# Antibody Fv replacements against a Lachnospiraceae acyltransferase

Target, an acyltransferase from Lachnospiraceae: MTTGPCYIKIIENAKCRIGDKVFMNHNCSITCAKEITIGGNCNLANNIVIVDHDHNIGDTGVVAGLNSKLIYIGNNVWIGANVTILKGVIIGDDAIVAAGAVVRQDIPNCEIWGGVPARKICKLGERYVN

Starting Fv, numbered sequentially along each chain: VH: EVQLQESGPSLVKPSQTLSLTCSVTGDSISDDSWSWIRKFPGNKLEYMGYIDYNGNTYYHPSLKSRISITRDTSKNQHYLQLSSVTTEDTATYYCANGNMSYWGEGTLVTVSA VL: DIVLTQSPATLSVTPGDSVSLSCRASQSIRNSLHWYQQKSHESPRLLIKYAKFLASGIPSRFSGSGSGTDFTLSINSVETEDFGMYFCQQSESLPYTFGGGTKLEIK

Structure prediction before any mutation:
């Protein structure tokens, strides 16, 4: 389900799978060069970018070729507005990604991450441990 | 590419403080958590603790009275101190990033009189 | 603390054999189980993350499976470079813990 235009581009033989009961707000962009999986019951806010590749950088700038690594997003994940998810990232079940984050590392189950680059804010149920 | 390198003395006397440095290149230590792990003779691995990107620490309960993990973001280094060492602290010490996907080369520390 | 029990302690095989290594957790760790390889005089190398996902640069002959308490690392057609120690590690709860290891050695 989506509330407005979303862009999904699948390059060559790449695979993109979106599970049941996924909500996507408007202007989400998924560009898949290898493999992107989104589990069920996920909520994606507006302007989310999911990209499983980047370009190589040489001495004169961007050079030919893609470096692709799969992205896997588990079940019951909440992704805030303007989040970017980069290649090779595994997001566990029940995770929350705060708005504006750039995710370059795996996010464990039941954790809240945010920032640029995204970092752990807390684990659900452990918020006031100190 | 992220690279980690441990440095410090290889021999420490009992009751002294073991002090190690982890130098990080290819990433800012402000952007991740940083862990220390040790491997005892006999291949037993023990997670010792971490320092996160805000400077908050976690220590293994069995080490909590003796361990300190600190950092210097201007030098892109983090540090392990283990006080009151005994021969049972003889191990290879590794630094790693928070999710332990990148490891240093390790440094053997022997505690001997 | 969550105890990880690896079996067998030693596995003797001929290159070309396919093998499975076991890791059992004392309580559910969901999918928060990772596999490391450590050869003599080297640091641990991440092979599998979150039970089943290959780490960067790891050959496809390695695979992982399991969830909850029972996990398996499989090597399809062992190569001479694969001999060494294998450790499982859990990240579900602190302190993170490692299994005792399985030594994969040439028969």
């Amino acid at each position: 389900m989506t509330t407005g235009p979303c862009y999904i581009k699948i390059i060559e033989n790449a695979k993109c799978r979106i599970g049941d009961k996924v909500f996507m707000n408007h202007n989400c962009s998924i560009t898949c060069a290898k493999e992107i999986t989104i589990g069920g019951n996920c909520n994606l806010a507006n302007n989310i970018v999911i990209v499983d590749h980047d370009h190589n950088i040489g001495d004169t700038g961007v050079v030919a070729g893609l470096n692709s690594k799969l992205i896997y997003i588990g079940n019951n994940v909440w992704i805030g507005a303007n989040v970017t998810i980069l290649k090779g990232v595994i997001i566990g079940d029940d995770a929350i990604v705060a708005a504006g984050a750039v995710v370059r590392q795996d996010i464990p189950n039941c954790e809240i991450w945010g920032g640029v680059p995204a970092r752990k804010i807390c684990k659900l149920g452990e918020r006031y441990v100190n | 590419e992220v690279q980690l390198q441990e440095s410090g003395p290889s021999l420490v006397k009992p009751s002294q403080t073991l002090s190690l440095t982890c130098s990080v290149t290819g990433d800012s230590i402000s952007d991740d958590s940083w862990s220390w792990i040790r491997k005892f003779p006999g291949n037993k691995l023990e997670y010792m603790g971490y320092i996160d990107y805000n400077g908050n620490t976690y220590y293994h309960p069995s080490l909590k009275s003796r361990i300190s993990i600190t950092r210097d973001t201007s030098k892109n280094q983090h540090y392990l101190q283990l006080s009151s060492v005994t021969t049972e602290d003889t191990a290879t010490y590794y630094c790693a990033n928070g999710n332990m996907s990148y490891w240093g080369e390790g440094t053997l520390v022997t505690v001997s009189a | 603390d969550i105890v990880l029990t690896q079996s067998p302690a030693t596995l003797s095989v001929t290159p070309g054999d396919s093998v499975s290594l076991s890791c059992r957790a004392s309580q559910s760790i969901r999918n928060s189980l990772h596999w490391y390889q450590q050869k003599s005089h080297e640091s641990p190398r991440l092979l599998i993350k979150y039970a089943k996902f290959l780490a960067s640069g790891i050959p496809s002959r390695f695979s992982g499976s399991g969830s909850g308490t029972d996990f398996t690392l499989s090597i399809n057609s062992v190569e001479t470079e694969d001999f060494g120690m294998y450790f499982c590690q859990q990240s579900e709860s602190l302190p993170y813990t490692f299994g005792g290891g399985t030594k994969l050695e040439i028969k």

All structures here are modelled, and every effect on binding is a prediction drawn from them rather than a measurement.

## Loops facing target Arg119, Asp106 and Asn109

For heavy-chain Y53F with light-chain Y50I, the prediction is that binding goes down relative to the starting design, the initial reference. In CDR-H2, heavy-chain Tyr53 rests against target Arg119 and hydrogen-bonds to the Lys120 backbone. Phenylalanine, lacking the hydroxyl, touches both without the bond. In CDR-L2, light-chain Tyr50 covers target Ile90 and Asp106, whereas the smaller isoleucine reaches only Ile90. Either loss could matter, and a new salt bridge from heavy-chain Asp31 to Arg119 does not appear to compensate.

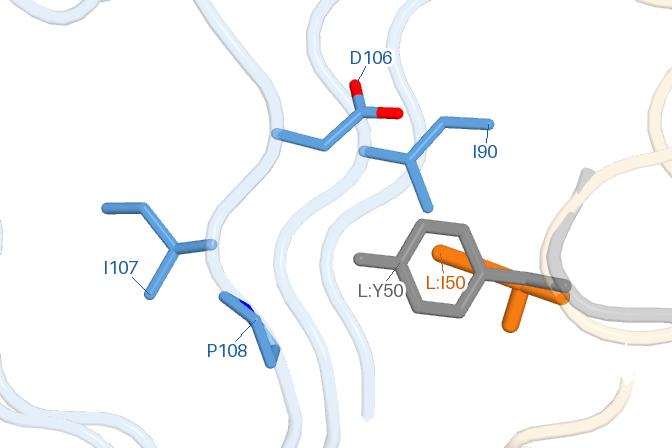
Light-chain Y50I beside target Ile90, Asp106 and Pro108, with the old side chain gray, the new one orange and target residues blue. Dashes in these pictures mark polar contacts in a single prediction; the text follows the consensus of the predictions, so the two can differ.

The modelled interaction with the target suffers badly in the mutant combining heavy-chain D32I and light-chain R30M. In the reference, heavy-chain Asp32 of CDR-H1 hydrogen-bonds to target Gln105, and light-chain Arg30 of CDR-L1 lies against Asn109. Both replacements bring nonpolar side chains to polar surroundings, which may be the difficulty. The mutant has no reliable pose, so its contacts cannot be assessed.

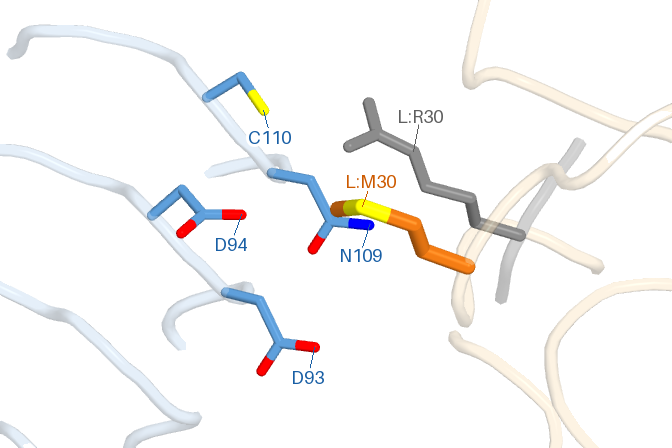
Light-chain R30M near target Asp93, Asp94 and Asn109.

By the model's reckoning, light-chain N31K gives a weaker binder than the reference. The CDR-L1 asparagine hydrogen-bonds to target Asn109, while the longer lysine gives up that bond and only grazes Tyr72. A short amide probably fits this partner better. Heavy-chain Asp31 again pairs with target Arg119 without rescuing the mutant.

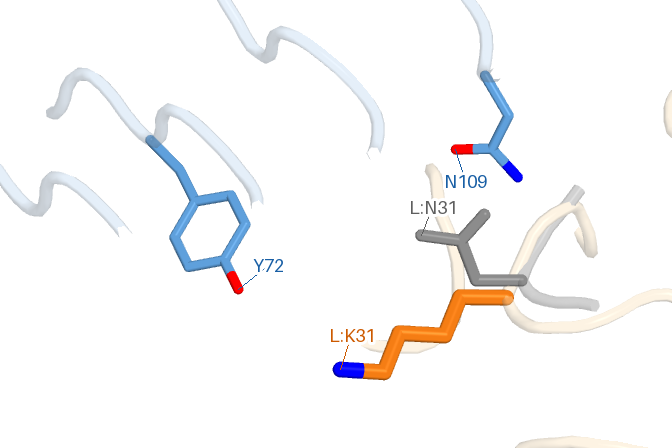
Light-chain N31K with target Tyr72 and Asn109.

## Surfaces around target Pro117 and Ile90

Heavy-chain D31E brings essentially no change in predicted binding. Asp31 in CDR-H1 sits against target Pro117, and the longer glutamate trades that contact for a salt bridge with Arg119. An exposed ion pair competes with water, which may explain the lack of benefit. The starting design remains the reference.

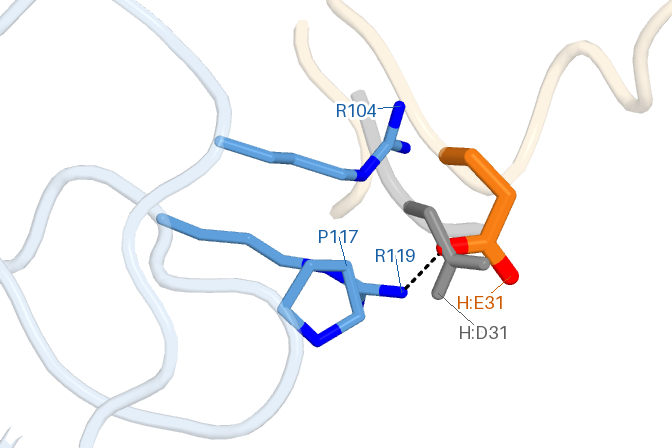
Heavy-chain D31E with target Pro117 and Arg119.

Introducing light-chain F53V and E92F sharply lowers the predicted affinity. In the reference, light-chain Phe53 of CDR-L2 spans a hydrophobic patch of target Leu70, Tyr72 and Ile90, and Glu92 of CDR-L3 makes a backbone hydrogen bond to Lys123. Valine is probably too small to cover the patch, and phenylalanine removes a negative charge near the lysine. No dependable pose emerges to distinguish these explanations.

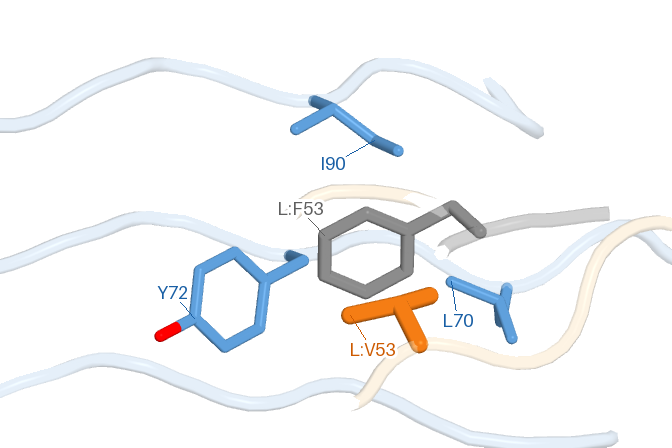
Light-chain F53V at target Leu70, Tyr72 and Ile90.

The computed call for heavy-chain D31Y is that binding goes up. Tyrosine keeps the contact that aspartate makes with target Pro117, and an aromatic face is plausibly a better partner for the proline ring than a carboxylate. The gain comes even though neighboring heavy-chain Asp32 loses its hydrogen bond to target Gln105. This mutant becomes the reference.

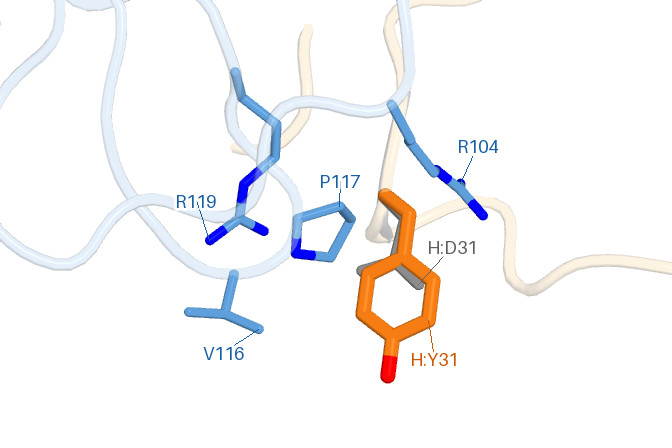
Heavy-chain D31Y among target Arg104, Val116, Pro117 and Arg119.

## CDR-H1 and CDR-H2

With heavy-chain S30Y and D32I, the predicted interaction deteriorates greatly. Ser30 makes a backbone hydrogen bond to target Arg119 in the reference, while Asp32 now only brushes Gln105. A bulky ring or a branched hydrophobic side chain could distort CDR-H1, but the mutant's pose is too uncertain to tell. D32I has now appeared twice in mutants without a reliable pose, although never alone.

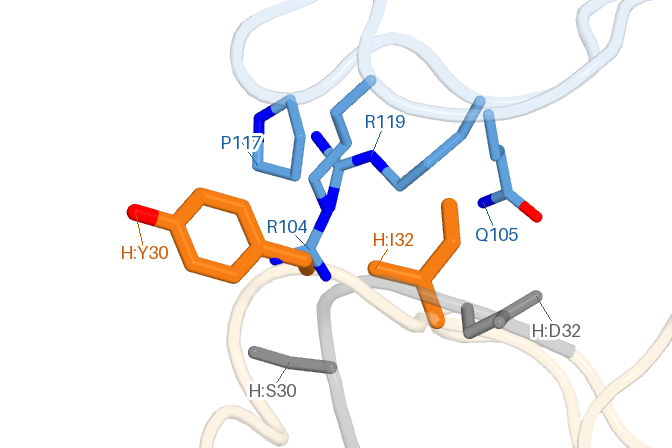
Heavy-chain S30Y and D32I, laid onto the earlier design's pose, near target Arg104, Gln105, Pro117 and Arg119.

The model rates the heavy-chain D27Y and N56Q mutant a weaker binder than the reference. Asp27 in CDR-H1 forms a salt bridge with target Arg104, whereas the neutral tyrosine merely skims Arg104 and Gln105. Position 56 in CDR-H2 has no lasting target contact as either amide. The lost charge pair is therefore the likelier cause, though it is not isolated.

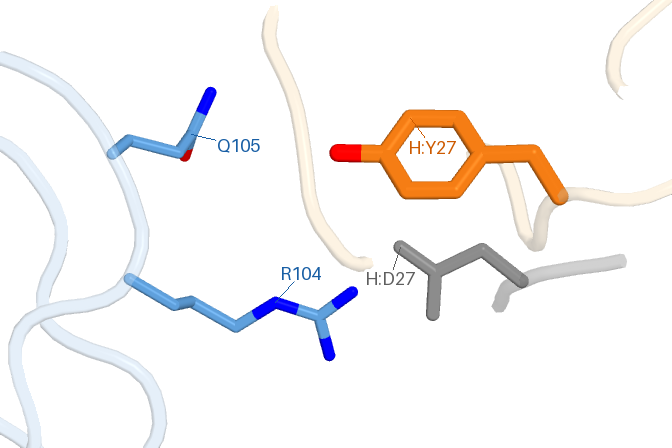
Heavy-chain D27Y beside target Arg104 and Gln105.

Heavy-chain S30T with N56R yields a better predicted binder. Threonine adds a methyl group and preserves serine's backbone hydrogen bond to target Arg119. Arginine reaches farther than the uninvolved asparagine, but makes only glancing contact with target Tyr128. These small differences do not clearly explain the gain. Both replacements join D31Y in the reference.

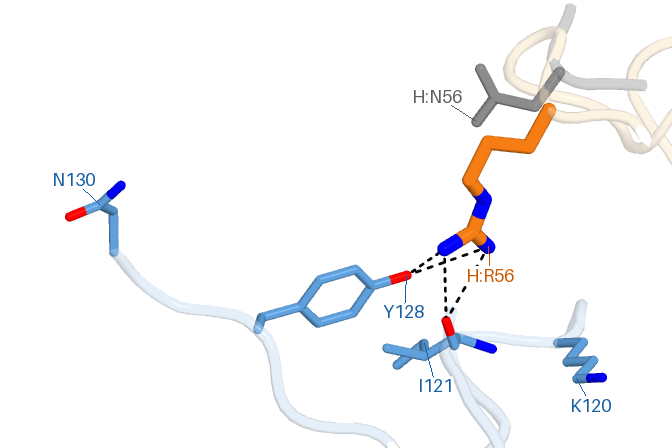
Heavy-chain N56R near target Lys120, Ile121 and Tyr128.

Adding heavy-chain Y53K and light-chain R30P greatly reduces the expected affinity. Lysine puts a positive charge where heavy-chain Tyr53 meets target Arg119 and Lys120, inviting repulsion. Light-chain Arg30, in the current reference, forms a salt bridge with target Asp94 besides touching Asn109. Proline cannot make that bridge and also constrains the loop. Without a trustworthy pose, both explanations remain tentative.

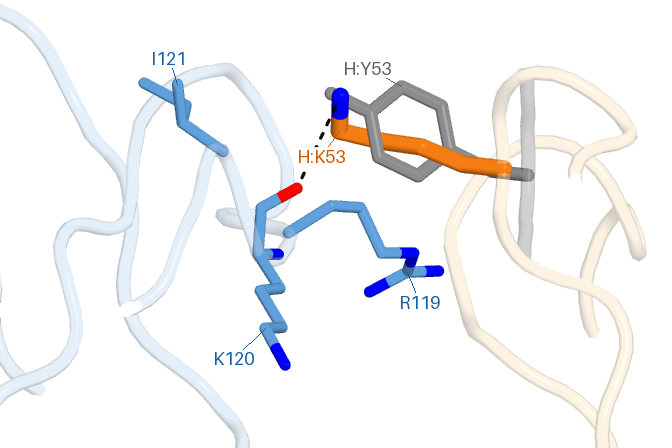
Heavy-chain Y53K beside target Arg119, Lys120 and Ile121.

## CDR-H3 and the other heavy-chain loops

For heavy-chain Y53H with N99Q, binding is predicted to rise. Histidine keeps a ring against target Arg119 but loses tyrosine's hydrogen bond to the Lys120 backbone. In CDR-H3, Asn99 scarcely reaches target Gln105 and Asp106, while glutamine, one methylene longer, settles against Asp106 and hydrogen-bonds to its backbone. That extra reach is a plausible source of the gain, but neither replacement is tested alone. Both enter the reference.

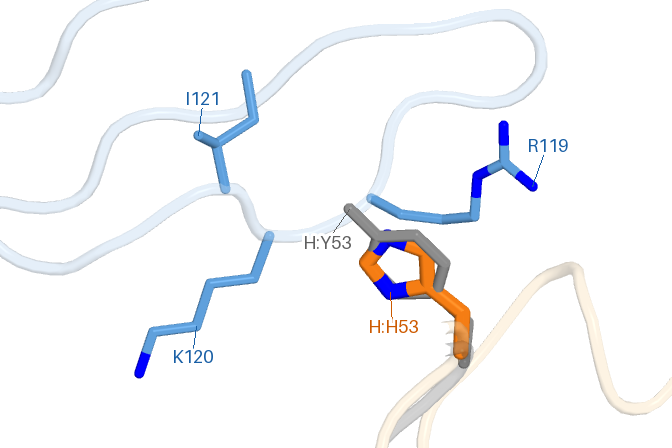
Heavy-chain Y53H beside target Arg119, Lys120 and Ile121.

The computed interaction weakens in the heavy-chain Y31L and Q99K mutant. Leucine retains tyrosine's contact with target Pro117 and adds a backbone hydrogen bond to Gln105. Lysine keeps glutamine's interactions with Asp106, hydrogen-bonds to Gln105 and extends to Pro108 and Trp113. Heavy-chain His53 also gains contact with target Lys120, including a hydrogen bond to its backbone. These richer contacts do not account for the decline, which might reflect the lost aromatic ring or the cost of partly burying a charge.

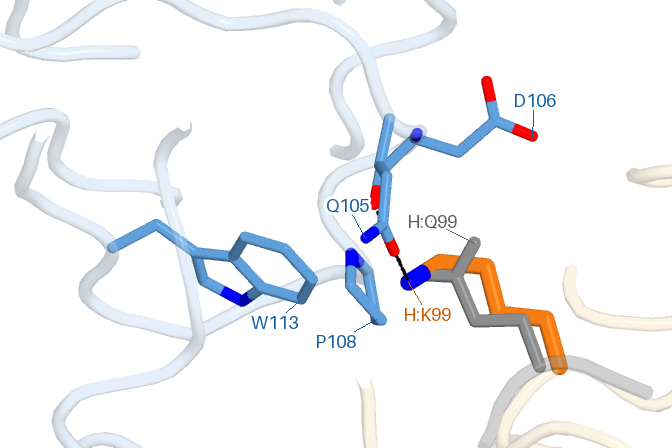
Heavy-chain Q99K among target Gln105, Asp106, Pro108 and Trp113.

## CDR-L1 and CDR-L2

In the model, the light-chain R30D and Y50W mutant binds about as well as the reference. Aspartate forfeits arginine's salt bridge with target Asp94 and is left just touching Asn109. Tryptophan keeps tyrosine's contacts with Ile90 and Asp106, reaches Pro108 and hydrogen-bonds to Asp106. Elsewhere, light-chain Ser32 loses its hydrogen bond to Asn109, and Glu92 its backbone bond to Lys123. Gains and losses may cancel, and neither replacement is carried forward.

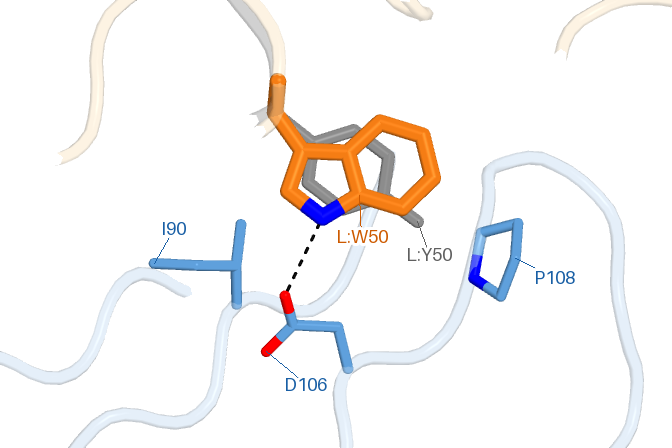
Light-chain Y50W against target Ile90, Asp106 and Pro108.

Light-chain N31T with F53I gives a much worse predicted binder. Threonine loses asparagine's hydrogen bond to target Asn109 and finds no stable partner. Isoleucine still meets Leu70 and Ile90 but misses Tyr72, which phenylalanine reaches. A new hydrogen bond from light-chain Glu92 to Asn109 does not offset the decline. As with N31K and F53V, the original amide and ring seem better suited, although their contributions here cannot be separated.

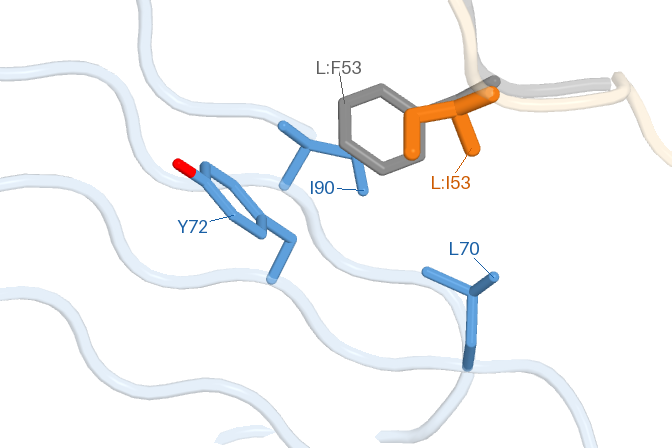
Light-chain F53I at target Leu70, Tyr72 and Ile90.

## What the target wants from a binder

The best design carries heavy-chain S30T, D31Y, Y53H, N56R and N99Q with the original light chain. Its interface is modelled with confidence, and it is predicted to bind far better than the starting design.

Final sequence: VH: EVQLQESGPSLVKPSQTLSLTCSVTGDSITYDSWSWIRKFPGNKLEYMGYIDHNGRTYYHPSLKSRISITRDTSKNQHYLQLSSVTTEDTATYYCANGQMSYWGEGTLVTVSA VL: DIVLTQSPATLSVTPGDSVSLSCRASQSIRNSLHWYQQKSHESPRLLIKYAKFLASGIPSRFSGSGSGTDFTLSINSVETEDFGMYFCQQSESLPYTFGGGTKLEIK

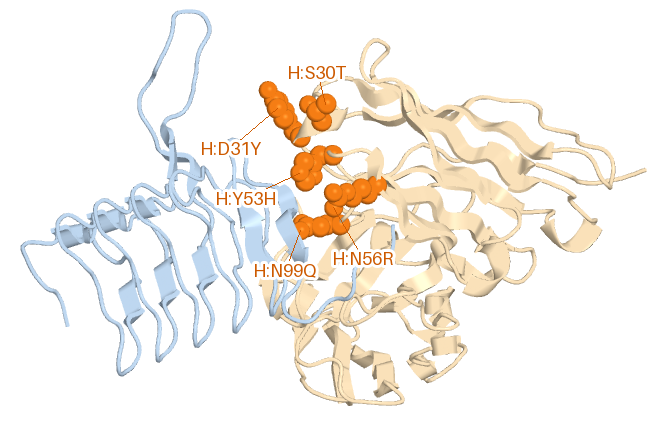
The whole final complex, with the target pale blue, the binder pale orange and side chains that differ from the start shown as orange spheres.

On the heavy chain, the predictions favor an aromatic residue at position 31 against target Pro117, the only gain traced to a single replacement. They also favor an acid at 27 for Arg104, a small residue at 30 and a ring at 53 beside Arg119, and glutamine at 99 reaching the Asp106 backbone. Arginine at 56 accompanies a gain but has no clear role.

On the light chain, they favor phenylalanine at 53 over target Leu70, Tyr72 and Ile90, a large aromatic at 50 over Ile90 and Asp106, and asparagine at 31 for Asn109. Arginine at 30 complements Asp94, though aspartate is tolerated alongside Y50W. The retained polar contacts include light-chain Ser32 with target Asn109, framework Lys49 with Asp106 and the Gly88 backbone, Ser56 with Lys69, and Glu92 with Lys123.

The predictions argue against shrinking the light-chain aromatics to aliphatic residues, or placing isoleucine at heavy-chain 32, tyrosine at heavy-chain 30 or lysine at heavy-chain 53, although that evidence comes from paired replacements. Additional salt bridges and hydrogen bonds do not by themselves ensure better predicted binding to this surface.